The target is a rhodanese domain-containing protein from Archaea.

Target sequence: MQNIEYEEALAVAKQNGKKLVWLGSEPTDYIRSLLDLEEEVIEAADPMEMLNAPKEELLKYEGSVLVCYHGNTSAFVSEMIKDKHGIETFNLKGGITSIVGEIF

Starting minibinder sequence: SDEKFLELLEEGKKDPKGQAKFLKYVIKEASGVDDFEFDEDENFGDIYKLLKKVVGEEEAIDIMTAFLLLMAYQ

Predicted starting complex, target first:
């Protein structure tokens, strides 16, 4: 897993032809609005589905930036899919709370 | 033991100290390792890497996945 700061995360995802991947339970529209992002730059995924998914379903996330509230769940998911499948992703260090503060 | 589990789970939802305490409890119950050390501020990816060295990849994935389910699920 590669930790990345928010200042670089959008650019890196875009350069890879990928998106930010929101792993939290809040709707992506809420998170997108909270971060003042365009619709195309963020999508949602369920971390439990990702942890149980076969490699073929996870290949689309290679080069994506995984995002959660504090950067914890996304760090584990990123490391696990690298170990299990060889799929490389970035982790937003500190999650969205590093950008907007504690929201819950 | 059920009362202690629920108490530690509730503490785990409140702050990083409680979360670390609950994770140490989960690791002990699942693997028997009771002196596993990590910084309260470490992310779950780094904790997973440390745990992998002690219990192996498959068990570390199982333990961390179960921990995440307990923290997010009833």
């Amino acid at each position: 897993m590669q930790n990345i700061e928010y200042e670089e995360a959008l650019a890196v995802a875009k350069q890879n032809g990928k998106k930010l991947v929101w792993l939290g339970s809040e709707p992506t529209d809420y998170i997108r609005s909270l971060l003042d992002l365009e619709e195309e730059v963020i999508e949602a995924a369920d971390p439990m589905e990702m942890l149980n998914a076969p490699k073929e379903e996870l290949l689309k996330y290679e080069g994506s930036v995984l995002v959660c509230y504090h950067g914890n769940t996304s760090a584990f998911v990123s490391e696990m899919i690298k170990d299990k499948h060889g799929i490389e992703t970035f982790n937003l260090k500190g999650g969205i709370t590093s950008i907007v503060g504690e929201i819950f | 033991s059920d009362e202690k589990f629920l108490e530690l789970l509730e503490e785990g939802k409140k702050d990083p100290k409680g979360q670390a305490k609950f994770l140490k409890y989960v690791i002990k119950e699942a693997s028997g390792v009771d002196d596993f050390e990590f910084d309260e501020d470490e992310n779950f990816g780094d904790i997973y890497k440390l745990l992998k060295k002690v219990v192996g990849e498959e068990e570390a994935i199982d333990i961390m996945t179960a921990f995440l389910l307990l923290m997010a699920y009833q």

All structures and effects of edits described here are computed predictions, not measurements.

Round 1 tests Phe44Leu + Asp46Val in the starting binder, where Phe44 rests against target Asn72 and Asp46 grazes target Met1. The pair is predicted to impair binding and is dropped. Leu44 still meets target Asn72 and adds a backbone hydrogen bond to it, while Val46 has no stable partner. Binder Asn43 trades its packing on target Ala75 for a hydrogen bond to the target Gly71 backbone, so the neighboring loop may be disturbed.

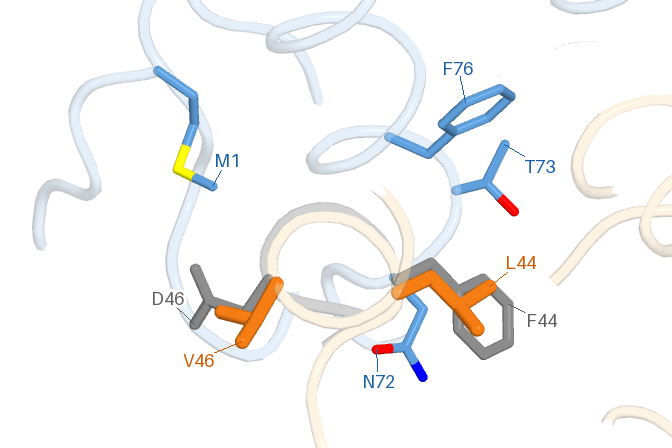
Phe44Leu + Asp46Val near target Met1, Asn72, Thr73 and Phe76, with old side chains gray, new ones orange and target residues blue. Throughout, dashed lines are the polar contacts of just the one model drawn; the description keeps to bonds found in a majority of the models.

Round 2 makes Leu69Phe + Gln74His. Binder Leu69 only brushes target Met48, and the terminal Gln74 has no lasting contact. Predicted affinity is higher, and this becomes the running best. Phe69 now presses against target Met48 and His74 against target Tyr69; either ring could help by covering more nonpolar surface.

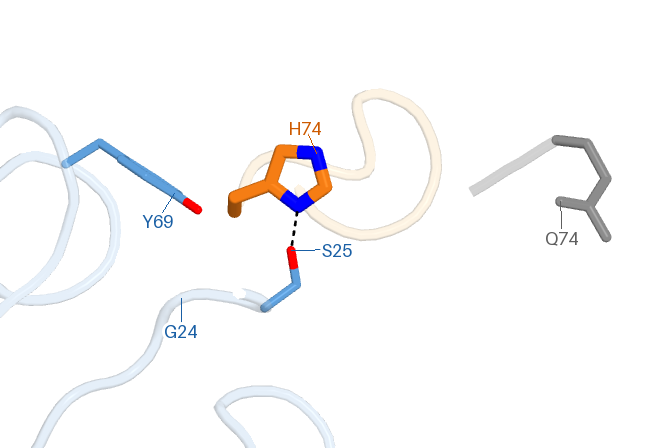
Gln74His near target Gly24, Ser25 and Tyr69, with the old binder superposed on the new pose.

Round 3 introduces Phe67Ile + Leu68Thr in helix 4, where Phe67 makes no steady contact and Leu68 leans on target Phe76. The result is computed to be favorable, and both edits are kept. Thr68 sits against target Thr73, while Ile67 stays out of contact. Binder Phe44 gains a backbone hydrogen bond to target Asn72 and binder Ile61 reaches target Lys84, although binder Lys49 loses its salt bridge to target Glu79. The smaller threonine may let the helix settle differently.

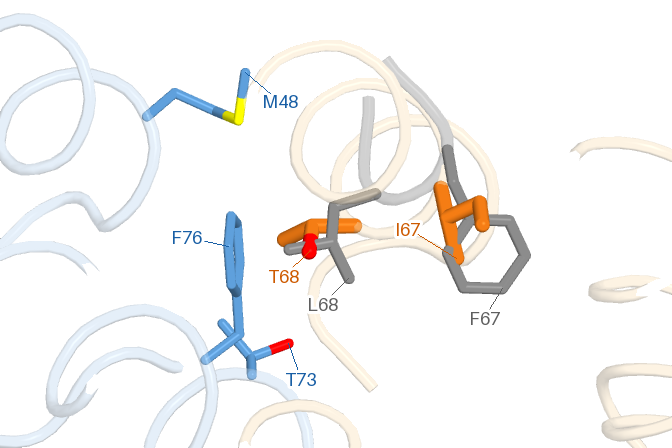
Phe67Ile + Leu68Thr beside target Met48, Thr73 and Phe76.

Round 4 combines Glu42His + Lys49Leu + Thr65His. Binder Glu42 skims target Asn72, Lys49 lies along target Glu79, and Thr65 touches target Met48 and Leu51. By the model, this variant is less likely to bind, and it is set aside. Each new residue keeps the same partners, so the contacts offer no explanation, though leucine is a poor chemical match for a carboxylate.

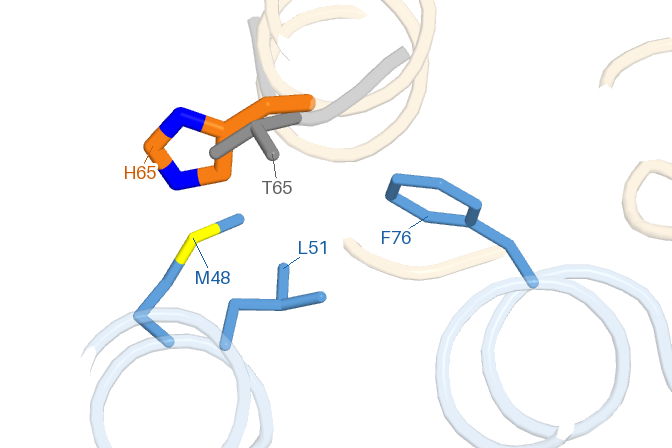
Thr65His beside target Met48, Leu51 and Phe76.

Round 5 tries Tyr48Phe + Lys52Arg in helix 3. Tyr48 packs against target Phe76, Glu79 and Asp83 and hydrogen-bonds to Asp83, which also forms a salt bridge with binder Lys52. Predicted affinity is much lower, and the running best stands. Arg52 preserves the salt bridge, but Phe48 retains only target Phe76 and Glu79. The missing hydroxyl is the likely cause, although it is not tested alone.

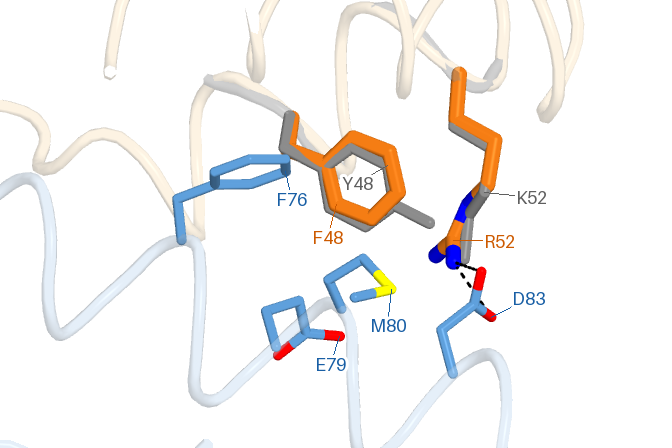
Tyr48Phe + Lys52Arg facing target Phe76, Glu79, Met80 and Asp83.

Round 6 applies Gln19Leu + Glu42Asp + Thr68Leu + Tyr73Phe. Binder Gln19 and Glu42 lightly touch target Asn72, Thr68 rests on target Thr73, and Tyr73 grazes target Tyr69. The set is predicted to diminish binding and is discarded. Leu68 regains target Phe76, Phe73 makes a backbone hydrogen bond to target Thr73, and Asp42 loses contact. Together with round 3, this suggests that threonine suits binder position 68 better than leucine.

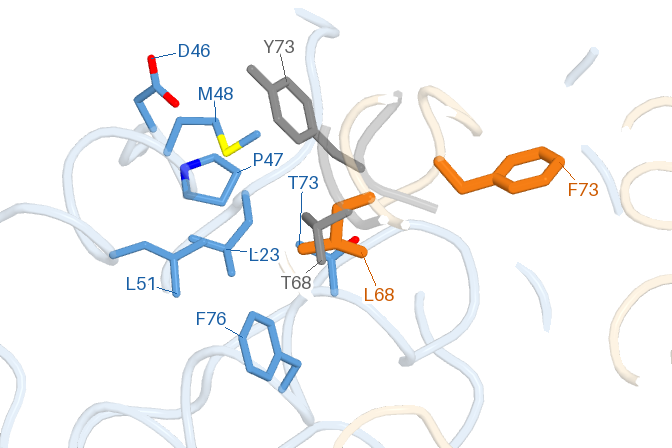
Thr68Leu + Tyr73Phe near target Pro47, Met48, Leu51, Thr73 and Phe76.

Round 7 tests Gln19Ala + Asp46Phe + Tyr48Phe. Binder Gln19 and Asp46 make glancing contact with target Asn72 and Met1, respectively, while Tyr48 donates its hydrogen bond to target Asp83. These edits are computed to be strongly unfavorable and are not kept. The binder cannot be placed reliably, so new contacts are unknown, but loss of the tyrosine hydroxyl is again a suspect.

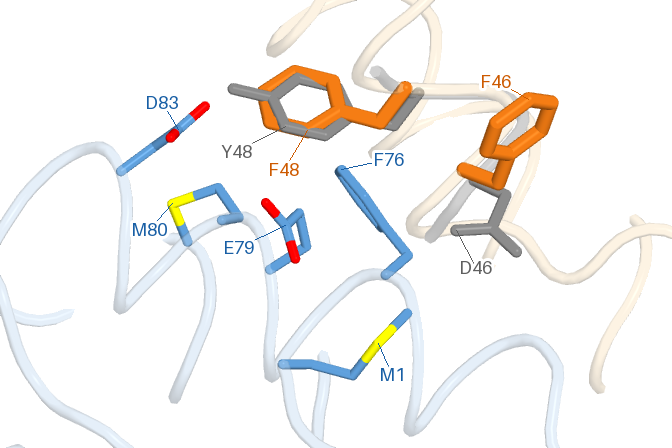
Asp46Phe and Tyr48Phe, superposed on the earlier pose, near target Met1, Phe76, Glu79 and Asp83.

Round 8 makes Asn43Tyr + Thr68His, replacing residues that lie against target Ala75 and Thr73, respectively. Predicted affinity falls sharply, and the pair is rejected. No dependable pose emerges. Both edits put a ring where a compact polar side chain sat, so crowding is plausible at either site.

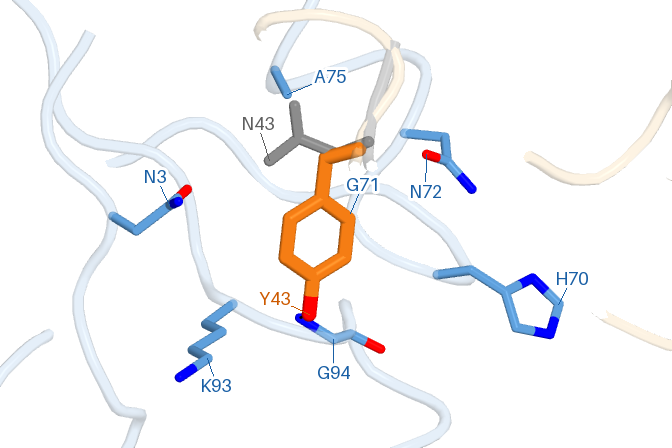
Asn43Tyr near target Asn3, Gly71, Asn72 and Ala75.

Round 9 brings Glu29Lys + Lys49Gln + Glu57Met + Phe69Leu. Binder Glu29 has no steady partner, Lys49 touches target Glu79, Glu57 sits near the like-charged target Asp83, and Phe69 covers target Met48. The combination is predicted to improve binding and becomes the running best. Gln49 hydrogen-bonds to target Glu79 and Asp83, and Met57 lies against target Asp83 and Lys84. The new hydrogen bonds and relief of charge repulsion probably both help. Lys29 makes no contact, and Leu69 still reaches target Met48, so a ring appears unnecessary there.

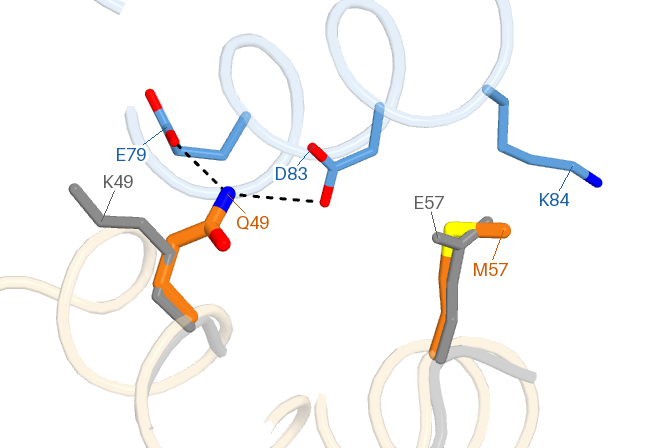
Lys49Gln and Glu57Met beside target Glu79, Asp83 and Lys84.

Round 10 introduces Phe44Tyr + Gly45Ala + Ile61Pro. Binder Phe44 contacts target Asn72, Gly45 lies close to target Met1, Asn72, Ala75, Phe76 and Glu79, and Ile61 rests on target Met80 and Lys84. The model finds this variant far less likely to bind, and it is dropped. Its pose is uncertain. Proline may distort helix 4, and even a methyl group may crowd binder position 45.

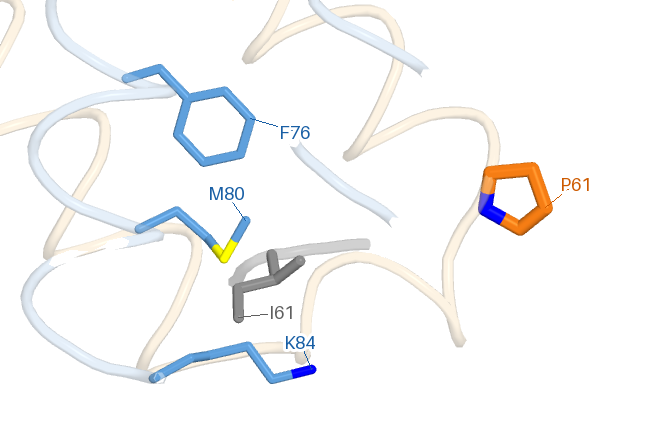
Ile61Pro, superposed on the earlier pose, near target Phe76, Met80 and Lys84.

Round 11 tries Gln19Leu + Leu23Ile + Ala72Gly. Of these binder residues, only Gln19 reaches the target, brushing Asn72. The edits are predicted to boost binding and are carried forward. None of the new residues makes a steady contact, so the interface does not explain the gain. An effect on the binder's own packing or tail flexibility is possible.

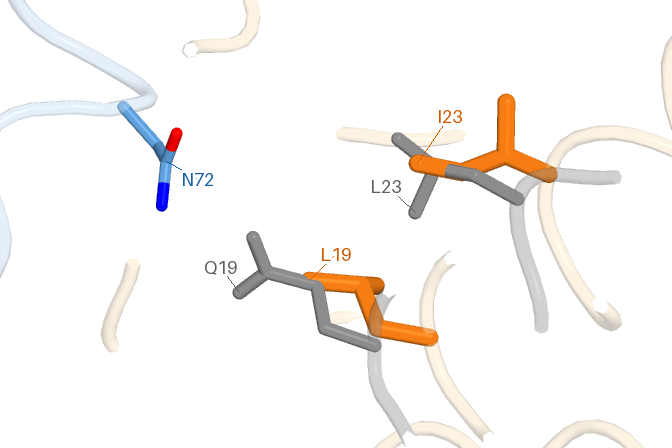
Gln19Leu and Leu23Ile, shown with target Asn72.

Round 12 combines Phe44Leu + Tyr48Arg + Met64Tyr. Binder Phe44 adjoins target Asn72, while Tyr48 and Met64 both press on target Phe76, with Tyr48 also engaging target Glu79 and Asp83. Binding is predicted to be severely impaired, and the running best is unchanged. The model gives no trustworthy pose. Arginine could pair with the target's acids, but these edits probably disrupt the packing around target Phe76.

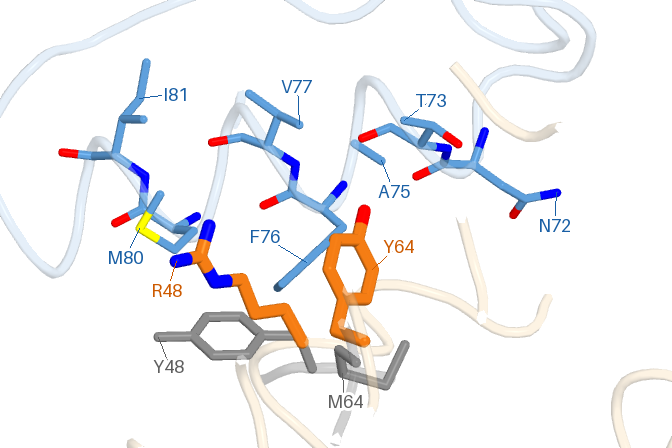
Tyr48Arg and Met64Tyr, superposed on the earlier pose, around target Thr73, Phe76 and Met80.

Round 13 applies Glu3Lys + Glu10Lys + Gln49Glu. The two helix 1 glutamates have no stable target contact, whereas Gln49 hydrogen-bonds to target Glu79 and Asp83. Predicted affinity drops steeply, and the set is discarded. The lysines remain out of contact, while Glu49 loses both hydrogen bonds and places a negative charge beside the two carboxylates. Repulsion is the likeliest explanation.

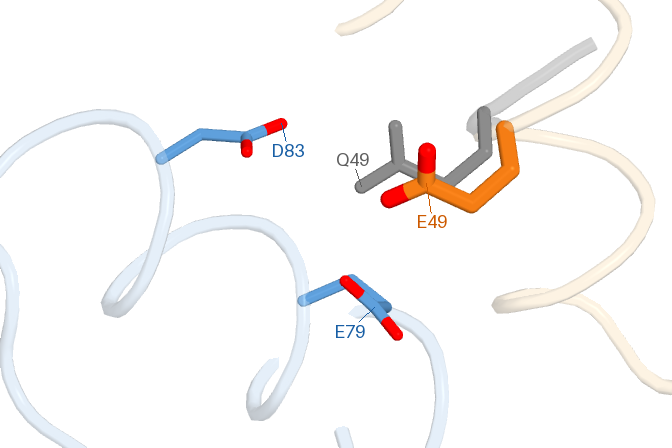
Gln49Glu beside target Glu79 and Asp83.

Round 14 tests Asn43Gln + Asp46Leu, where Asn43 sits on target Ala75 and Asp46 grazes target Met1. The pair is computed to be highly unfavorable and is not retained. Gln43 only skims target Ala75 and nearby residues, Leu46 has no partner, and binder Phe44 loses its backbone hydrogen bond to target Asn72. The longer amide may fit poorly, or the start of helix 3 may need its aspartate.

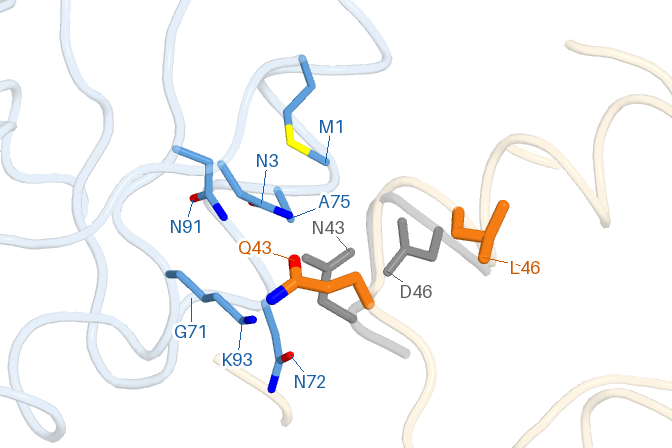
Asn43Gln + Asp46Leu near target Met1, Asn3, Gly71, Asn72 and Ala75.

Round 15 makes Tyr48Val + Tyr73Ile. Binder Tyr48 spans target Phe76, Glu79 and Asp83, and binder Tyr73 now rests against target Tyr69. By the model, the variant is much less likely to bind, and it is rejected. No reliable arrangement is found. Valine lacks the reach and hydroxyl to engage target Asp83, and isoleucine gives up a contact between aromatic rings.

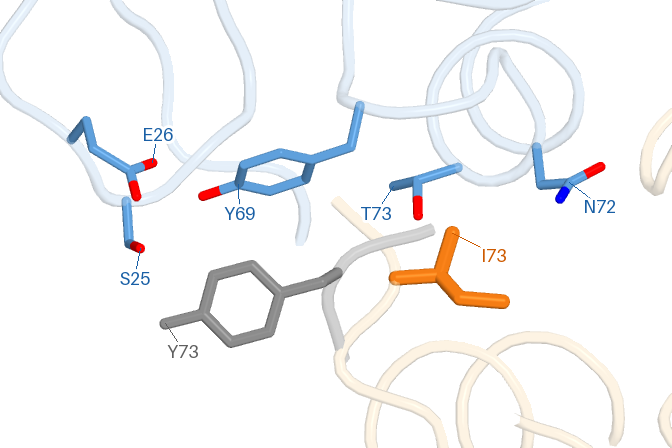
Tyr73Ile near target Ser25, Glu26, Tyr69 and Thr73.

Round 16 introduces Gly45Glu + Asp46Ser + Met57Arg + Tyr73Gln. Binder Gly45 lies near target Ala75, Phe76 and Glu79, Asp46 brushes target Met1, Met57 touches target Asp83, and Tyr73 meets target Tyr69. The edits are predicted to diminish binding greatly and are dropped. Without a credible pose the cause is unclear, but Glu45 could bring both bulk and like charge close to target Glu79.

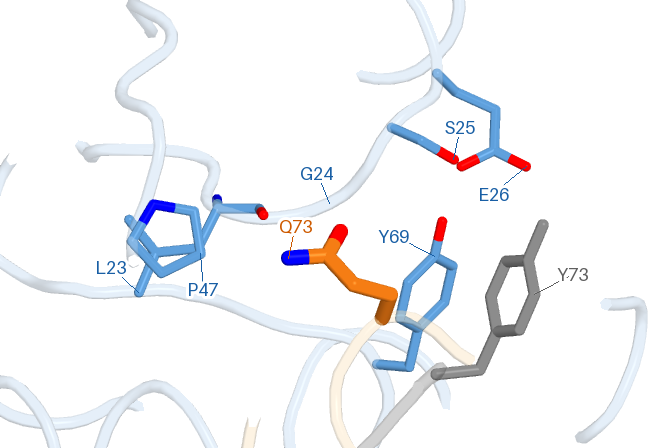
Tyr73Gln near target Ser25, Glu26, Pro47 and Tyr69.

Round 17 tries Phe44Ile + Asp46Gly + Ile61Met. These binder positions contact target Asn72, Met1 (faintly), and Met80 and Lys84, respectively. Predicted affinity is far lower, so the running best stays. Ile44 keeps target Asn72 and adds Phe76, Met61 keeps both partners, and Gly46 has none. The contacts hardly account for the loss; a second consecutive glycine may destabilize helix 3.

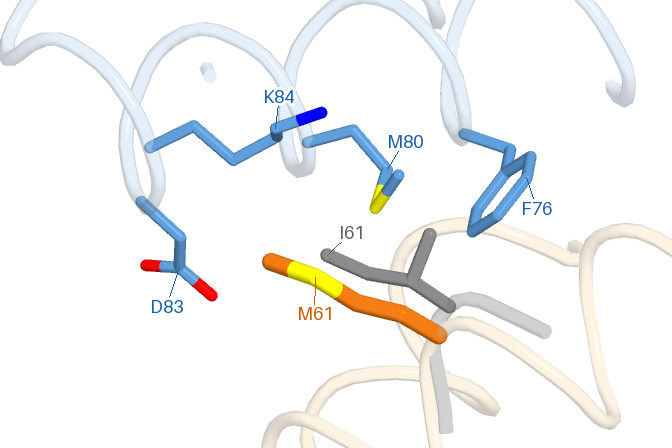
Ile61Met beside target Phe76, Met80, Asp83 and Lys84.

Round 18 combines Asn43Glu + Ile61Val, where Asn43 lies against target Ala75 and Ile61 against target Met80 and Lys84. This is computed to be very unfavorable and is set aside. Glu43 hydrogen-bonds to target Asn3 but leaves Ala75, and the shorter Val61 reaches only target Met80. The new hydrogen bond apparently fails to repay the lost packing.

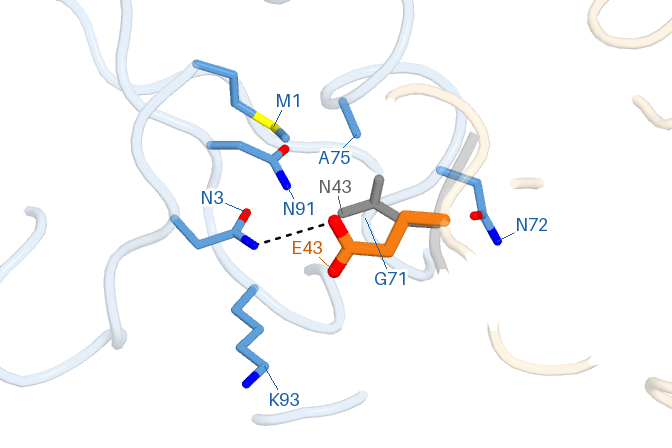
Asn43Glu near target Asn3, Gly71, Ala75 and Asn91.

Round 19 applies Gly45Ile + Tyr73Trp. Binder Gly45 passes close to target Met1, Ala75 and Glu79, among others, and Tyr73 leans on target Tyr69. The pair is predicted to impair binding heavily and is discarded. Ile45 presses on those three residues, and Trp73 moves to target Pro47, Leu51 and Thr73. However, binder Asn43 loses target Ala75, Phe44 loses its backbone hydrogen bond, and Gln49 no longer packs against target Glu79. The added bulk may wedge helix 3 away.

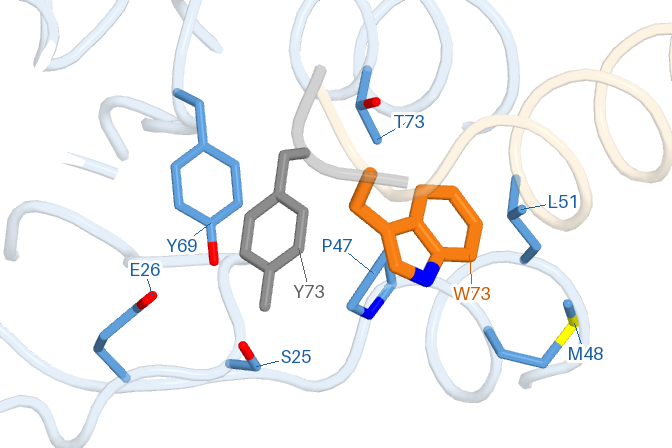
Tyr73Trp among target Pro47, Met48, Leu51, Tyr69 and Thr73.

The best design overall comes from round 11. It has a confidently modelled interface and far higher predicted affinity than the start, from which it differs by Gln19Leu + Leu23Ile + Glu29Lys + Lys49Gln + Glu57Met + Phe67Ile + Leu68Thr + Ala72Gly + Gln74His.

Final sequence: SDEKFLELLEEGKKDPKGLAKFIKYVIKKASGVDDFEFDEDENFGDIYQLLKKVVGMEEAIDIMTAITLLMGYH

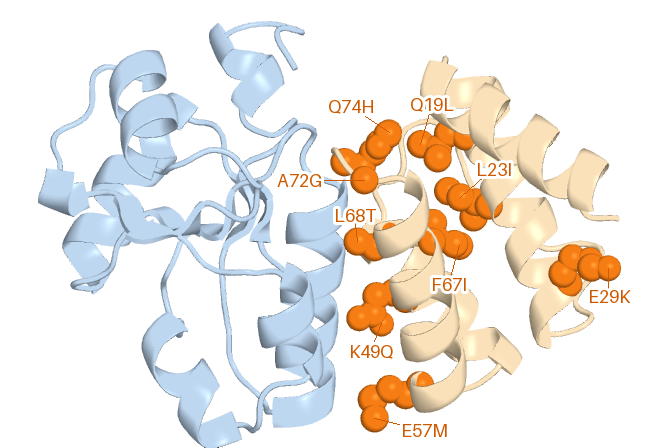
The final complex, with the target pale blue, the binder pale orange and side chains that differ from the start as orange spheres.

Although no edit is tested alone, the predictions favor a binder that offers hydrogen-bond donors to target Glu79 and Asp83 and covers the adjacent nonpolar surface. Binder Tyr48 does both, supported by the amide of Gln49, the positive charge of Lys52 and an uncharged Met57. On helix 4, hydrophobic Ile61 covers target Met80 and Lys84, Met64 meets target Phe76, and a small Thr68 and Leu69 share target Met48. In the binder's tail, Tyr73 rests on target Tyr69, and His74 forms backbone hydrogen bonds with target Asn72 and Thr73. Near target Asn72 and Ala75, the predictions favor keeping binder Asn43, Phe44, Gly45 and Asp46. They argue against losing the Tyr48 hydroxyl, placing acids at binder positions 49 or 57, adding any side chain at 45 or bulk at 68, and putting proline in helix 4.